# Side-chain swaps in a minibinder against a Bacillales serine/threonine phosphatase

The starting design was a 68-residue helical minibinder that laid its third helix across a serine/threonine protein phosphatase from Bacillales. Every structure and outcome below reflects a computed view of the interface rather than a laboratory measurement.

Target sequence: MKYINEVRSIAREIFISDIHGQCEAFTSLLTKLDYDPAEDILYLLGDYIDRGPQSYDVIDYLLELKDKAGPRITFLKGNHEAMMLHAFQNEEDSDVSLWMQNGGKEALRSYVGDDLISSPFDEIQHVIRRDYPDHLDFIQNLQLYEETKDHILVHAGIDPSLDNWKEASAETFVWMRSPFLETNHSTGKTVIFGHTPTLTLHQDSSVWFQSDKIGIDGGAGFQKQLNALIYENAEYSTVSVPIEA

Starting binder: MREELYNLIKSWFESGLYSIDELFELSLEEVKKRFPELGKTDDQILVLFIDGIDDYQYYYYVIKRPKR

The predicted pose of the binder on its target:
């Protein structure tokens, strides 16, 4: 076990996922954590946008944190960022409508307001590309996973059937549920993930702890709560804030 | 009841007429209207809704969507 002085020299690690446009909850959570971008290591596991009212403010704030924290912050890609990118690339005719149904309309409204949201998607897209290219660049460059000494970090999960979990498709990392949720994997590390609200896993919005995986999605996009998992001195703790109606 | 709600959510989603927030409200209304005797809480209904819509999203974005 490490001594108290050694503990102070080792940064605590904080994991948050599935903010879903709840910027006030996110800033409240960071305040409750006494988050220090100069000292703490922060991992954000995706789904920053959609459903909630403040997607623009979330992305804008993440860009601010990126500048302040430098290498001490990591941003993973969620399935909602993937859906937005598909819609903006015009890859399939249904991509726009399905993204809009999945909370993308609220994300767009946060950028262009009530007046422009009724315009054709081409017009909305043009405005966002013109006025917020830094937000699009941020979303385009989100990474699919991260690995630390003790953890594998993904938005959704890994494929437990693969010998090398890194060889999974991009879709696996952002969409996986089964069989990942039901199957112990053999990577030797604990997988920390979002995407699947823990309410569906143990009937509680709190963090879900299993032997080989930890689910942290508190259902902020469904008006429940925003969770933080803290790893410090090889021990876990949790903090959460409710989503204000 | 879960299968009935699941099929209803899928039908509403496929219609293209409703957002995810509207679908959740419809699911709450429909469960309370059709199955009041089950005594489910709003959270229990939300779990059923999440499960139903997750399967459709996975089908569209992972299974059906053309690979690149």
């Amino acid at each position: 076990m490490k001594y108290i002085n050694e503990v102070r020299s080792i940064a605590r690690e904080i994991f948050i996922s599935d903010i879903h446009g709840q910027c006030e909850a996110f800033t409240s959570l960071l305040t409750k954590l006494d988050y220090d971008p100069a000292e703490d290591i922060l991992y954000l596991l995706g789904d920053y946008i959609d459903r909630g009212p403040q997607s623009y403010d979330v992305i804008d704030y993440l860009l601010e944190l990126k500048d302040k924290a430098g290498p001490r912050i990591t941003f993973l890609k969620g399935n909602h960022e993937a859906m937005m990118l598909h819609a903006f690339q015009n890859e399939e005719d249904s991509d726009v409508s399905l993204w809009m149904q999945n909370g993308g309309k609220e994300a767009l409204r946060s950028y262009v307001g009530d007046d422009l949201i009724s315009s054709p998607f081409d017009e909305i897209q043009h405005v966002i590309r013109r006025d917020y290219p830094d937000h699009l660049d941020f979303i385009q460059n989100l990474q699919l996973y991260e690995e630390t000494k003790d953890h594998i970090l993904v938005h959704a999960g890994i494929d437990p059937s693969l010998d090398n979990w890194k060889e999974a498709s991009a879709e696996t990392f952002v969409w996986m549920r089964s069989p990942f949720l039901e199957t112990n994997h053999s990577t030797g590390k604990t997988v920390i993930f979002g995407h699947t609200p823990t309410l569906t896993l143990h009937q509680d919005s709190s963090v879900w702890f299993q032997s080989d995986k930890i689910g942290i999605d508190g259902g902020a996009g469904f008006q429940k709560q925003l969770n933080a998992l803290i790893y410090e001195n090889a021990e876990y703790s949790t903090v959460s804030v409710p989503i204000e109606a | 009841m879960r299968e009935e709600l699941y099929n209803l959510i899928k039908s509403w989603f496929e219609s293209g007429l409703y957002s995810i927030d509207e679908l959740f409200e419809l699911s709450l209304e429909e469960v309370k209207k059709r199955f009041p005797e089950l005594g489910k809480t709003d959270d229990q209904i939300l779990v059923l809704f999440i499960d139903g819509i997750d399967d459709y999203q996975y089908y569209y974005y992972v299974i059906k969507r053309p690979k690149r």

Early in helix 3, binder Leu46, Val47, Phe49 and Ile50 covered a largely nonpolar patch formed by target Pro197, Leu199, Thr200 and Phe222. Binder Asp43 and Asp54 formed salt bridges with target Lys224 and Arg177, respectively. Further along, binder Gln57, Tyr58, Tyr61 and Val62 gathered around target Trp175, and the arginines of the binder's tail reached acidic target residues. Binder Phe13, Tyr18 and Ile20 added a foothold around target Gln101.

Each candidate carried one swap in the binder and was compared with the template, meaning the best design up to that point.

## 1. p.Ile50Trp

In the p.Ile50Trp variant, the predicted interaction with the target was greatly weakened. Binder Ile50, in helix 3, had nestled against target Pro197, Thr200 and Phe222, whereas the tryptophan variant could not be placed on the target with confidence. The indole was probably too bulky for that spot. The starting design remained the template.

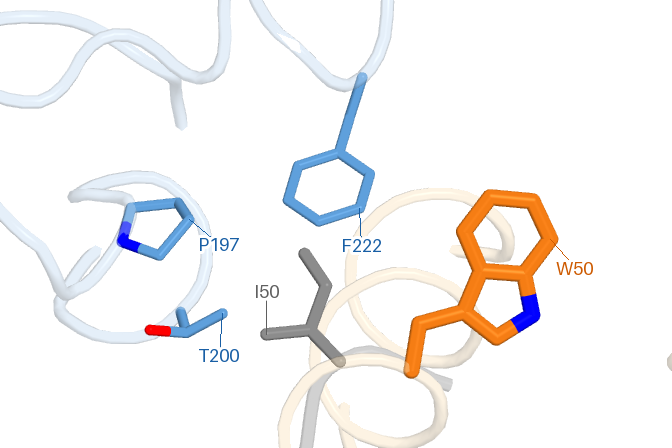
Binder p.Ile50Trp beside target Pro197, Thr200 and Phe222, with the old side chain gray, the new one orange and target residues blue. Throughout, dashed lines are the polar contacts of just the one model drawn; the description keeps to bonds found in a majority of the models.

## 2. p.Tyr61Phe

With p.Tyr61Phe, the binder was predicted to bind less avidly. The helix 3 tyrosine had touched target Met83, His86 and Trp175, and phenylalanine traded His86 for target Leu98. Binder Phe13 also lost its backbone hydrogen bond to target Gln101, and binder Arg65 its salt bridge with target Glu91. The hydroxyl may have helped orient the ring toward the polar histidine, and tyrosine stayed.

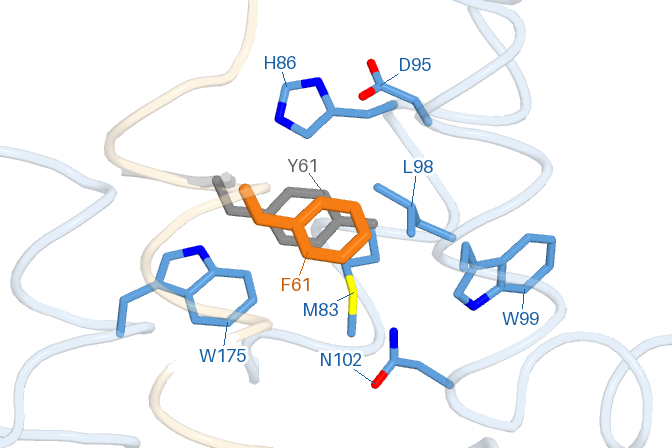
Binder p.Tyr61Phe among target residues including Met83, His86, Leu98 and Trp175.

## 3. p.Asp43Glu

With p.Asp43Glu applied, modelled binding was enhanced. Like aspartate, the glutamate early in helix 3 lay against target Leu199 and paired with target Lys224. New contacts appeared elsewhere, between binder Ile53 and target Phe222 and between binder Arg65 and target Asp95. The extra methylene may have let the helix settle while keeping the charge pair. This candidate became the template.

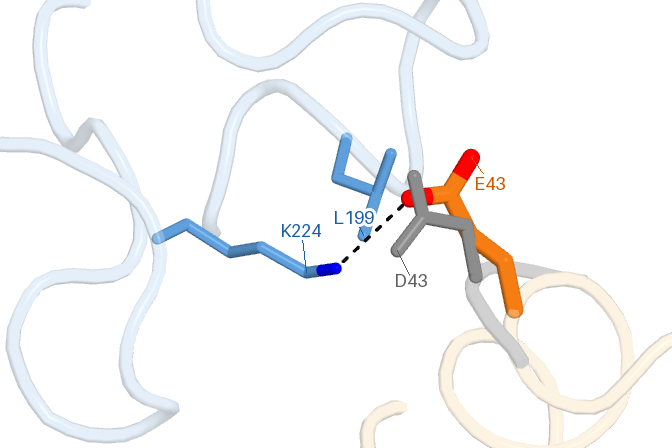
Binder p.Asp43Glu with target Leu199 and Lys224.

## 4. p.Tyr58Phe

For the p.Tyr58Phe variant, computed binding was far weaker than the template's. Binder Tyr58, in helix 3, had leaned on target Trp175, and without its hydroxyl no reliable bound arrangement emerged. The tyrosine had shown no hydrogen bond to the target, so the contacts did not explain so large a loss. The swap was dropped.

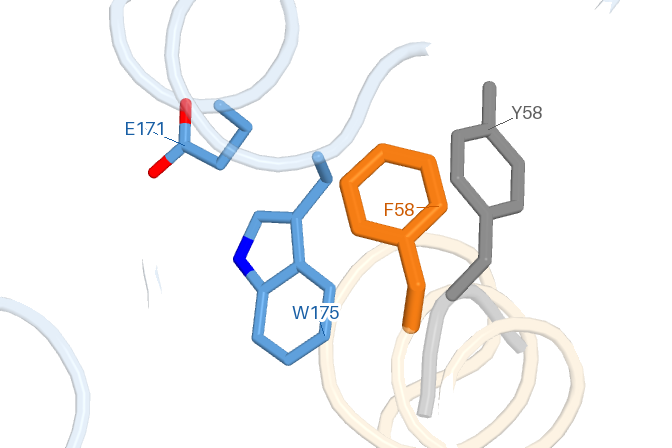
Binder p.Tyr58Phe with target Glu171 and Trp175.

## 5. p.Tyr61Phe on the Glu43 template

In this p.Tyr61Phe variant, the predicted interaction was severely weakened. The ring again exchanged target His86 for Leu98 while staying against Met83 and Trp175. This time binder Tyr18 lost its backbone hydrogen bond to target Gln101, and binder Ile53 and Tyr58 came away from target Phe222 and Trp175, respectively. A loss in both backgrounds suggested that the hydroxyl helped seat the wider interface. The template kept Tyr61.

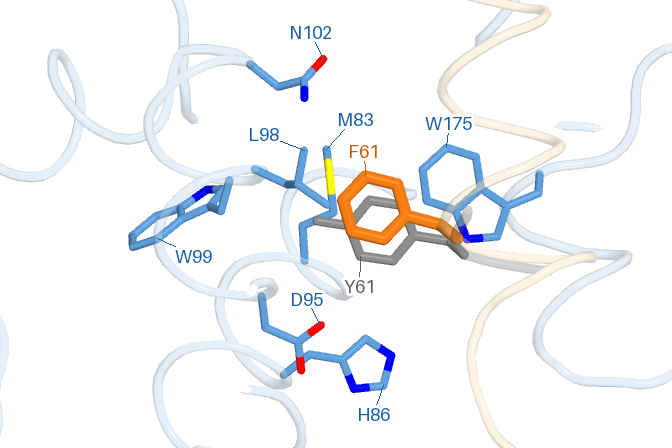
Binder p.Tyr61Phe with surrounding target residues, including Met83, His86, Leu98 and Trp175.

## 6. p.Phe13Tyr

With p.Phe13Tyr, the binder was expected to bind much less avidly. In helix 1, Phe13 had contacted target Leu98 and Gln101, with a backbone hydrogen bond to the latter, but tyrosine retained only Leu98. Binder Tyr18 also lost its bond to target Gln101, while binder Ile53 and Tyr56 left target Phe222 and Leu98. Accommodating the added hydroxyl perhaps shifted the binder. Phenylalanine was retained.

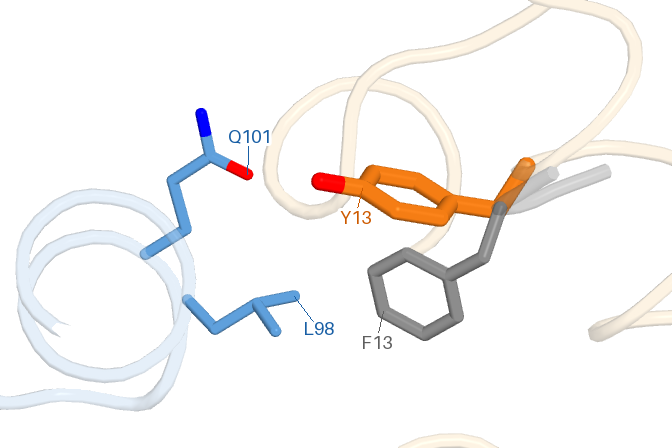
Binder p.Phe13Tyr near target Leu98 and Gln101, with the old binder laid onto the new pose.

## 7. p.Lys40Leu

Once p.Lys40Leu was applied, predicted binding improved. Neither lysine nor leucine at this loop position ahead of helix 3 made a lasting contact with the target, so the interface offered no explanation. An effect on the binder's own loop conformation was possible but unproven. Leu40 joined Glu43 in the template.

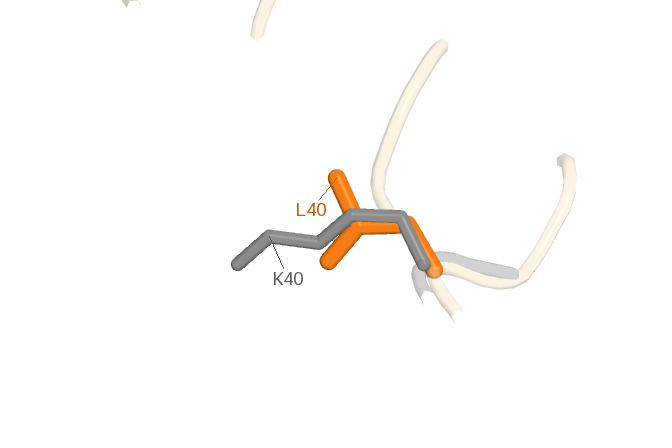
Binder p.Lys40Leu, with no target residue close enough to be drawn.

## 8. p.Val47Leu

The p.Val47Leu variant showed far weaker modelled binding than the template. Both side chains reached from helix 3 to target Leu199 and Thr200, and binder Phe49 gained contact with target Phe222. However, the salt bridges from binder Glu43 to target Lys224 and from binder Asp51 to target Arg177 disappeared, as did the contact of binder Val62 with target Glu171. The longer leucine plausibly nudged the helix out of position, and valine stayed.

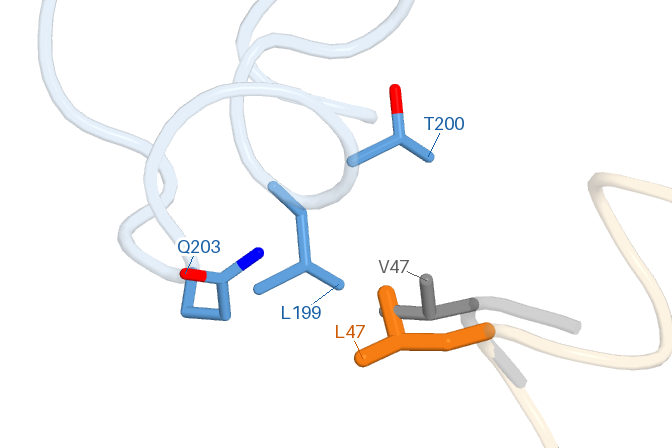
Binder p.Val47Leu with target Leu199, Thr200 and Gln203.

## 9. p.Leu46Met

In the p.Leu46Met variant, the computed interaction was weakened. In this template, Leu46 of binder helix 3 touched only target Phe222, while methionine also reached target Leu199 and Lys224. Further along, binder Val62 lost target Glu171. The wider local reach may not have repaid that loss or the cost of ordering a flexible side chain. The swap was not carried forward.

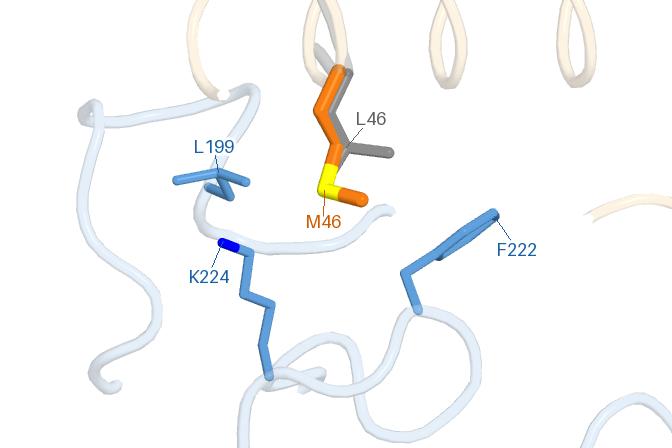
Binder p.Leu46Met with target Leu199, Phe222 and Lys224.

## 10. p.Glu43Trp

With p.Glu43Trp, the binder was predicted to hold the target far less avidly. Glutamate had supplied a contact with target Leu199 and a salt bridge with target Lys224, and the tryptophan variant had no dependable docking position. Since both aspartate and glutamate had paired with that lysine, lost charge and added bulk were likely causes, though this swap could not separate them. Glu43 remained in the binder.

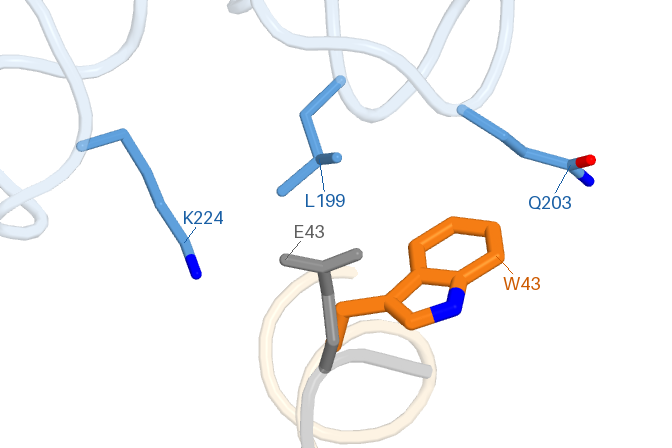
Binder p.Glu43Trp laid onto the earlier design's pose, near target Leu199, Gln203 and Lys224.

## 11. p.Ile53Leu

With p.Ile53Leu in place, predicted binding was reduced. Either isomer at this helix 3 position met target Phe222. Elsewhere, binder Tyr56 lost target Leu98, and binder Arg65 shifted its packing from target Asp95 to Glu92. Moving the side chain's branch point may have altered how the helix rested on the target. The template was unchanged.

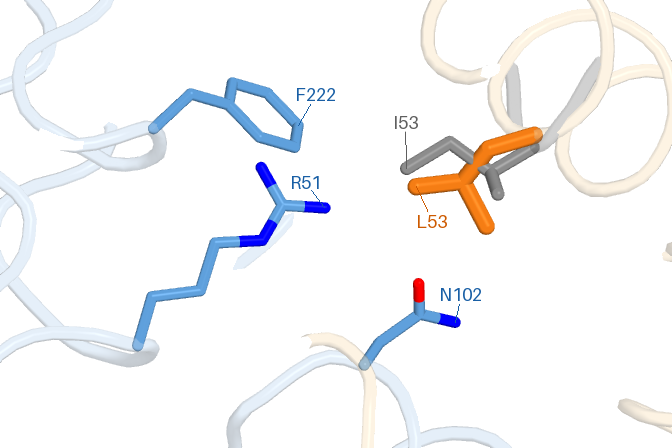
Binder p.Ile53Leu with target Arg51, Asn102 and Phe222.

## 12. p.Leu23Met

For p.Leu23Met, computed binding was stronger than the template's. The leucine in helix 2 had made no consistent target contact, but methionine reached target Gln101. Binder Trp12 gained a backbone hydrogen bond to that same glutamine, binder Gln57 bonded to the backbone of target Leu98, and binder Tyr61 also met that leucine. The longer, unbranched chain probably helped close the interface here. Met23 was carried forward with Leu40 and Glu43.

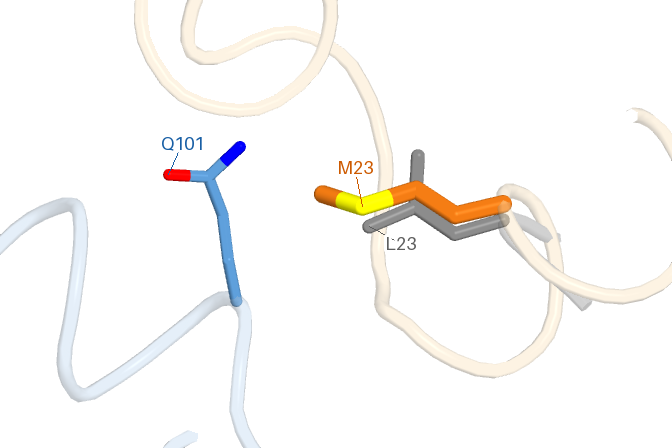
Binder p.Leu23Met with target Gln101.

## 13. p.Ile50Asn

In the p.Ile50Asn variant, the modelled interaction was sharply weakened. Isoleucine's contacts with target Pro197, Thr200 and Phe222 gave way to an uncertain placement of the binder. A polar amide is costly to bury against nonpolar rings. Together with the tryptophan result, this suggested that the site needed both hydrophobic character and moderate size. Isoleucine was kept.

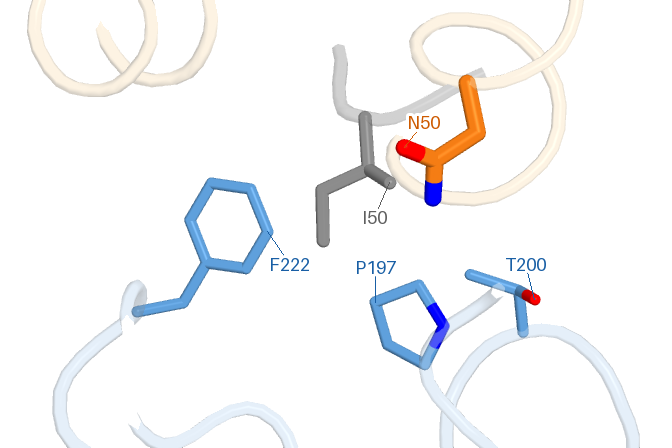
Binder p.Ile50Asn with target Pro197, Thr200 and Phe222.

## 14. p.Gln57Leu

With p.Gln57Leu, the binder was expected to bind about as before. Leucine preserved this helix 3 position's packing against target Asn102 and Trp175 but gave up hydrogen bonds to Asn102 and the target Leu98 backbone. Binder Tyr60 gained a hydrogen bond to the backbone of target Ser94, binder Tyr61 left target Leu98, and binder Arg65 moved its packing from target Asp95 to Glu92. Filling the space apparently mattered more than the amide's bonds. The template kept glutamine.

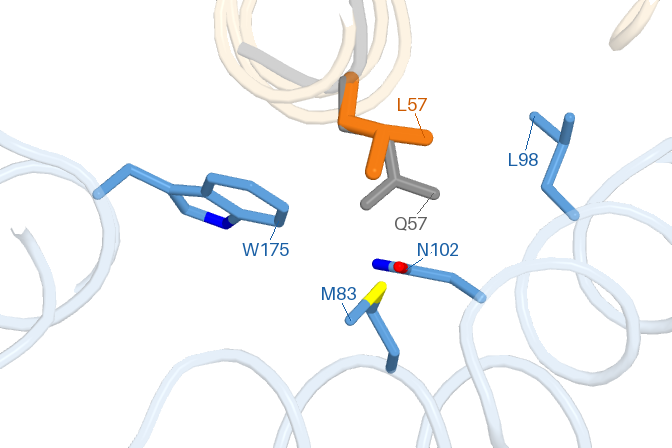
Binder p.Gln57Leu with target Met83, Leu98, Asn102 and Trp175.

## 15. p.Leu17Val

With p.Leu17Val applied, predicted binding was essentially maintained. Leucine and valine alike only grazed target Gln101 from this binder loop, so shortening the side chain probably removed little of use. The template stayed as it was.

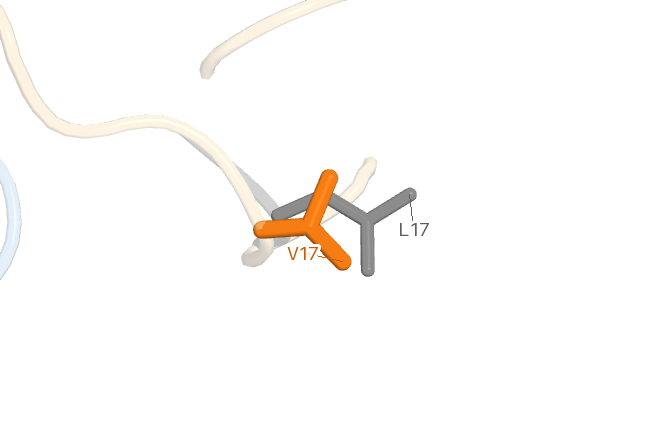
Binder p.Leu17Val, with no target residue near enough to be shown.

## 16. p.Gln57His

The p.Gln57His variant's computed binding was roughly on par with the template's. Histidine still lay against target Asn102 and Trp175 and hydrogen-bonded to Asn102, but no longer to the target Leu98 backbone. Binder Tyr60, Tyr61 and Arg65 rearranged as they had with p.Gln57Leu, and binder Phe13 lost its backbone bond to target Gln101. The packing shared by glutamine, leucine and histidine again seemed sufficient. The swap was not adopted.

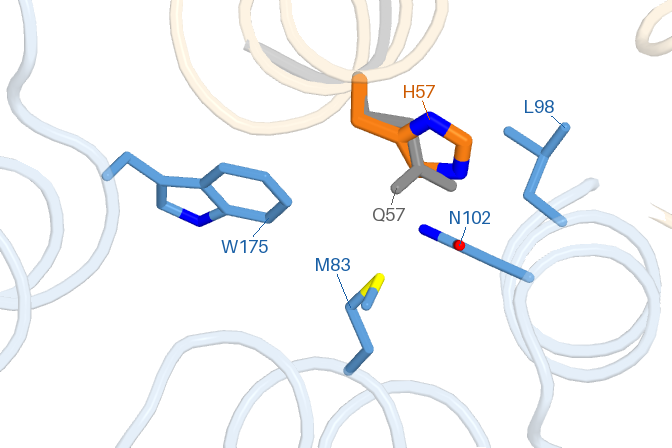
Binder p.Gln57His with target Met83, Leu98, Asn102 and Trp175.

## The resulting design

The best design overall was candidate 12, which combined p.Leu23Met, p.Lys40Leu and p.Asp43Glu. Its predicted binding was far better than the starting design's, and its interface was modelled with confidence.

Final binder: MREELYNLIKSWFESGLYSIDEMFELSLEEVKKRFPELGLTDEQILVLFIDGIDDYQYYYYVIKRPKR

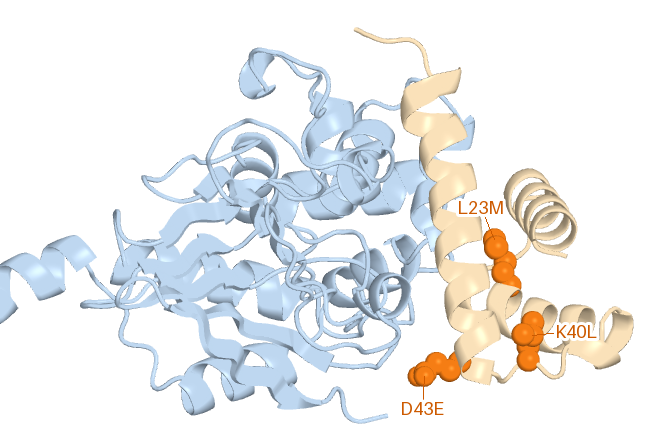
The whole final complex, with the target pale blue, the binder pale orange and the side chains that differ from the start as orange spheres.

## What this target wants from a binder

The predictions favored a closely fitted helix 3. Against the target patch of Pro197, Leu199, Thr200 and Phe222, that meant β-branched hydrophobic residues at binder Val47, Ile50 and Ile53, and leucine over methionine at position 46. Around target Trp175, they favored tyrosine over phenylalanine at binder positions 58 and 61, while position 57 accepted glutamine, leucine or histidine.

Opposite target Lys224, the preferred residue at binder position 43 was an acid, with glutamate ahead of aspartate. Binder Asp51 and Asp54 paired with target Arg177, and binder Arg65 with target Glu91 and Asp95, although no swap tested those positions. Near target Gln101, the predictions favored binder Phe13 and Met23. Binder Leu40 helped without a steady contact.

The changes to avoid, on these predictions, were tryptophan at binder position 43 or 50, a polar amide at 50, leucine at 47 or 53, adding a hydroxyl at 13, and removing one at 58 or 61. Even swaps that looked conservative and kept their local contacts could cost interactions elsewhere in the modelled interface.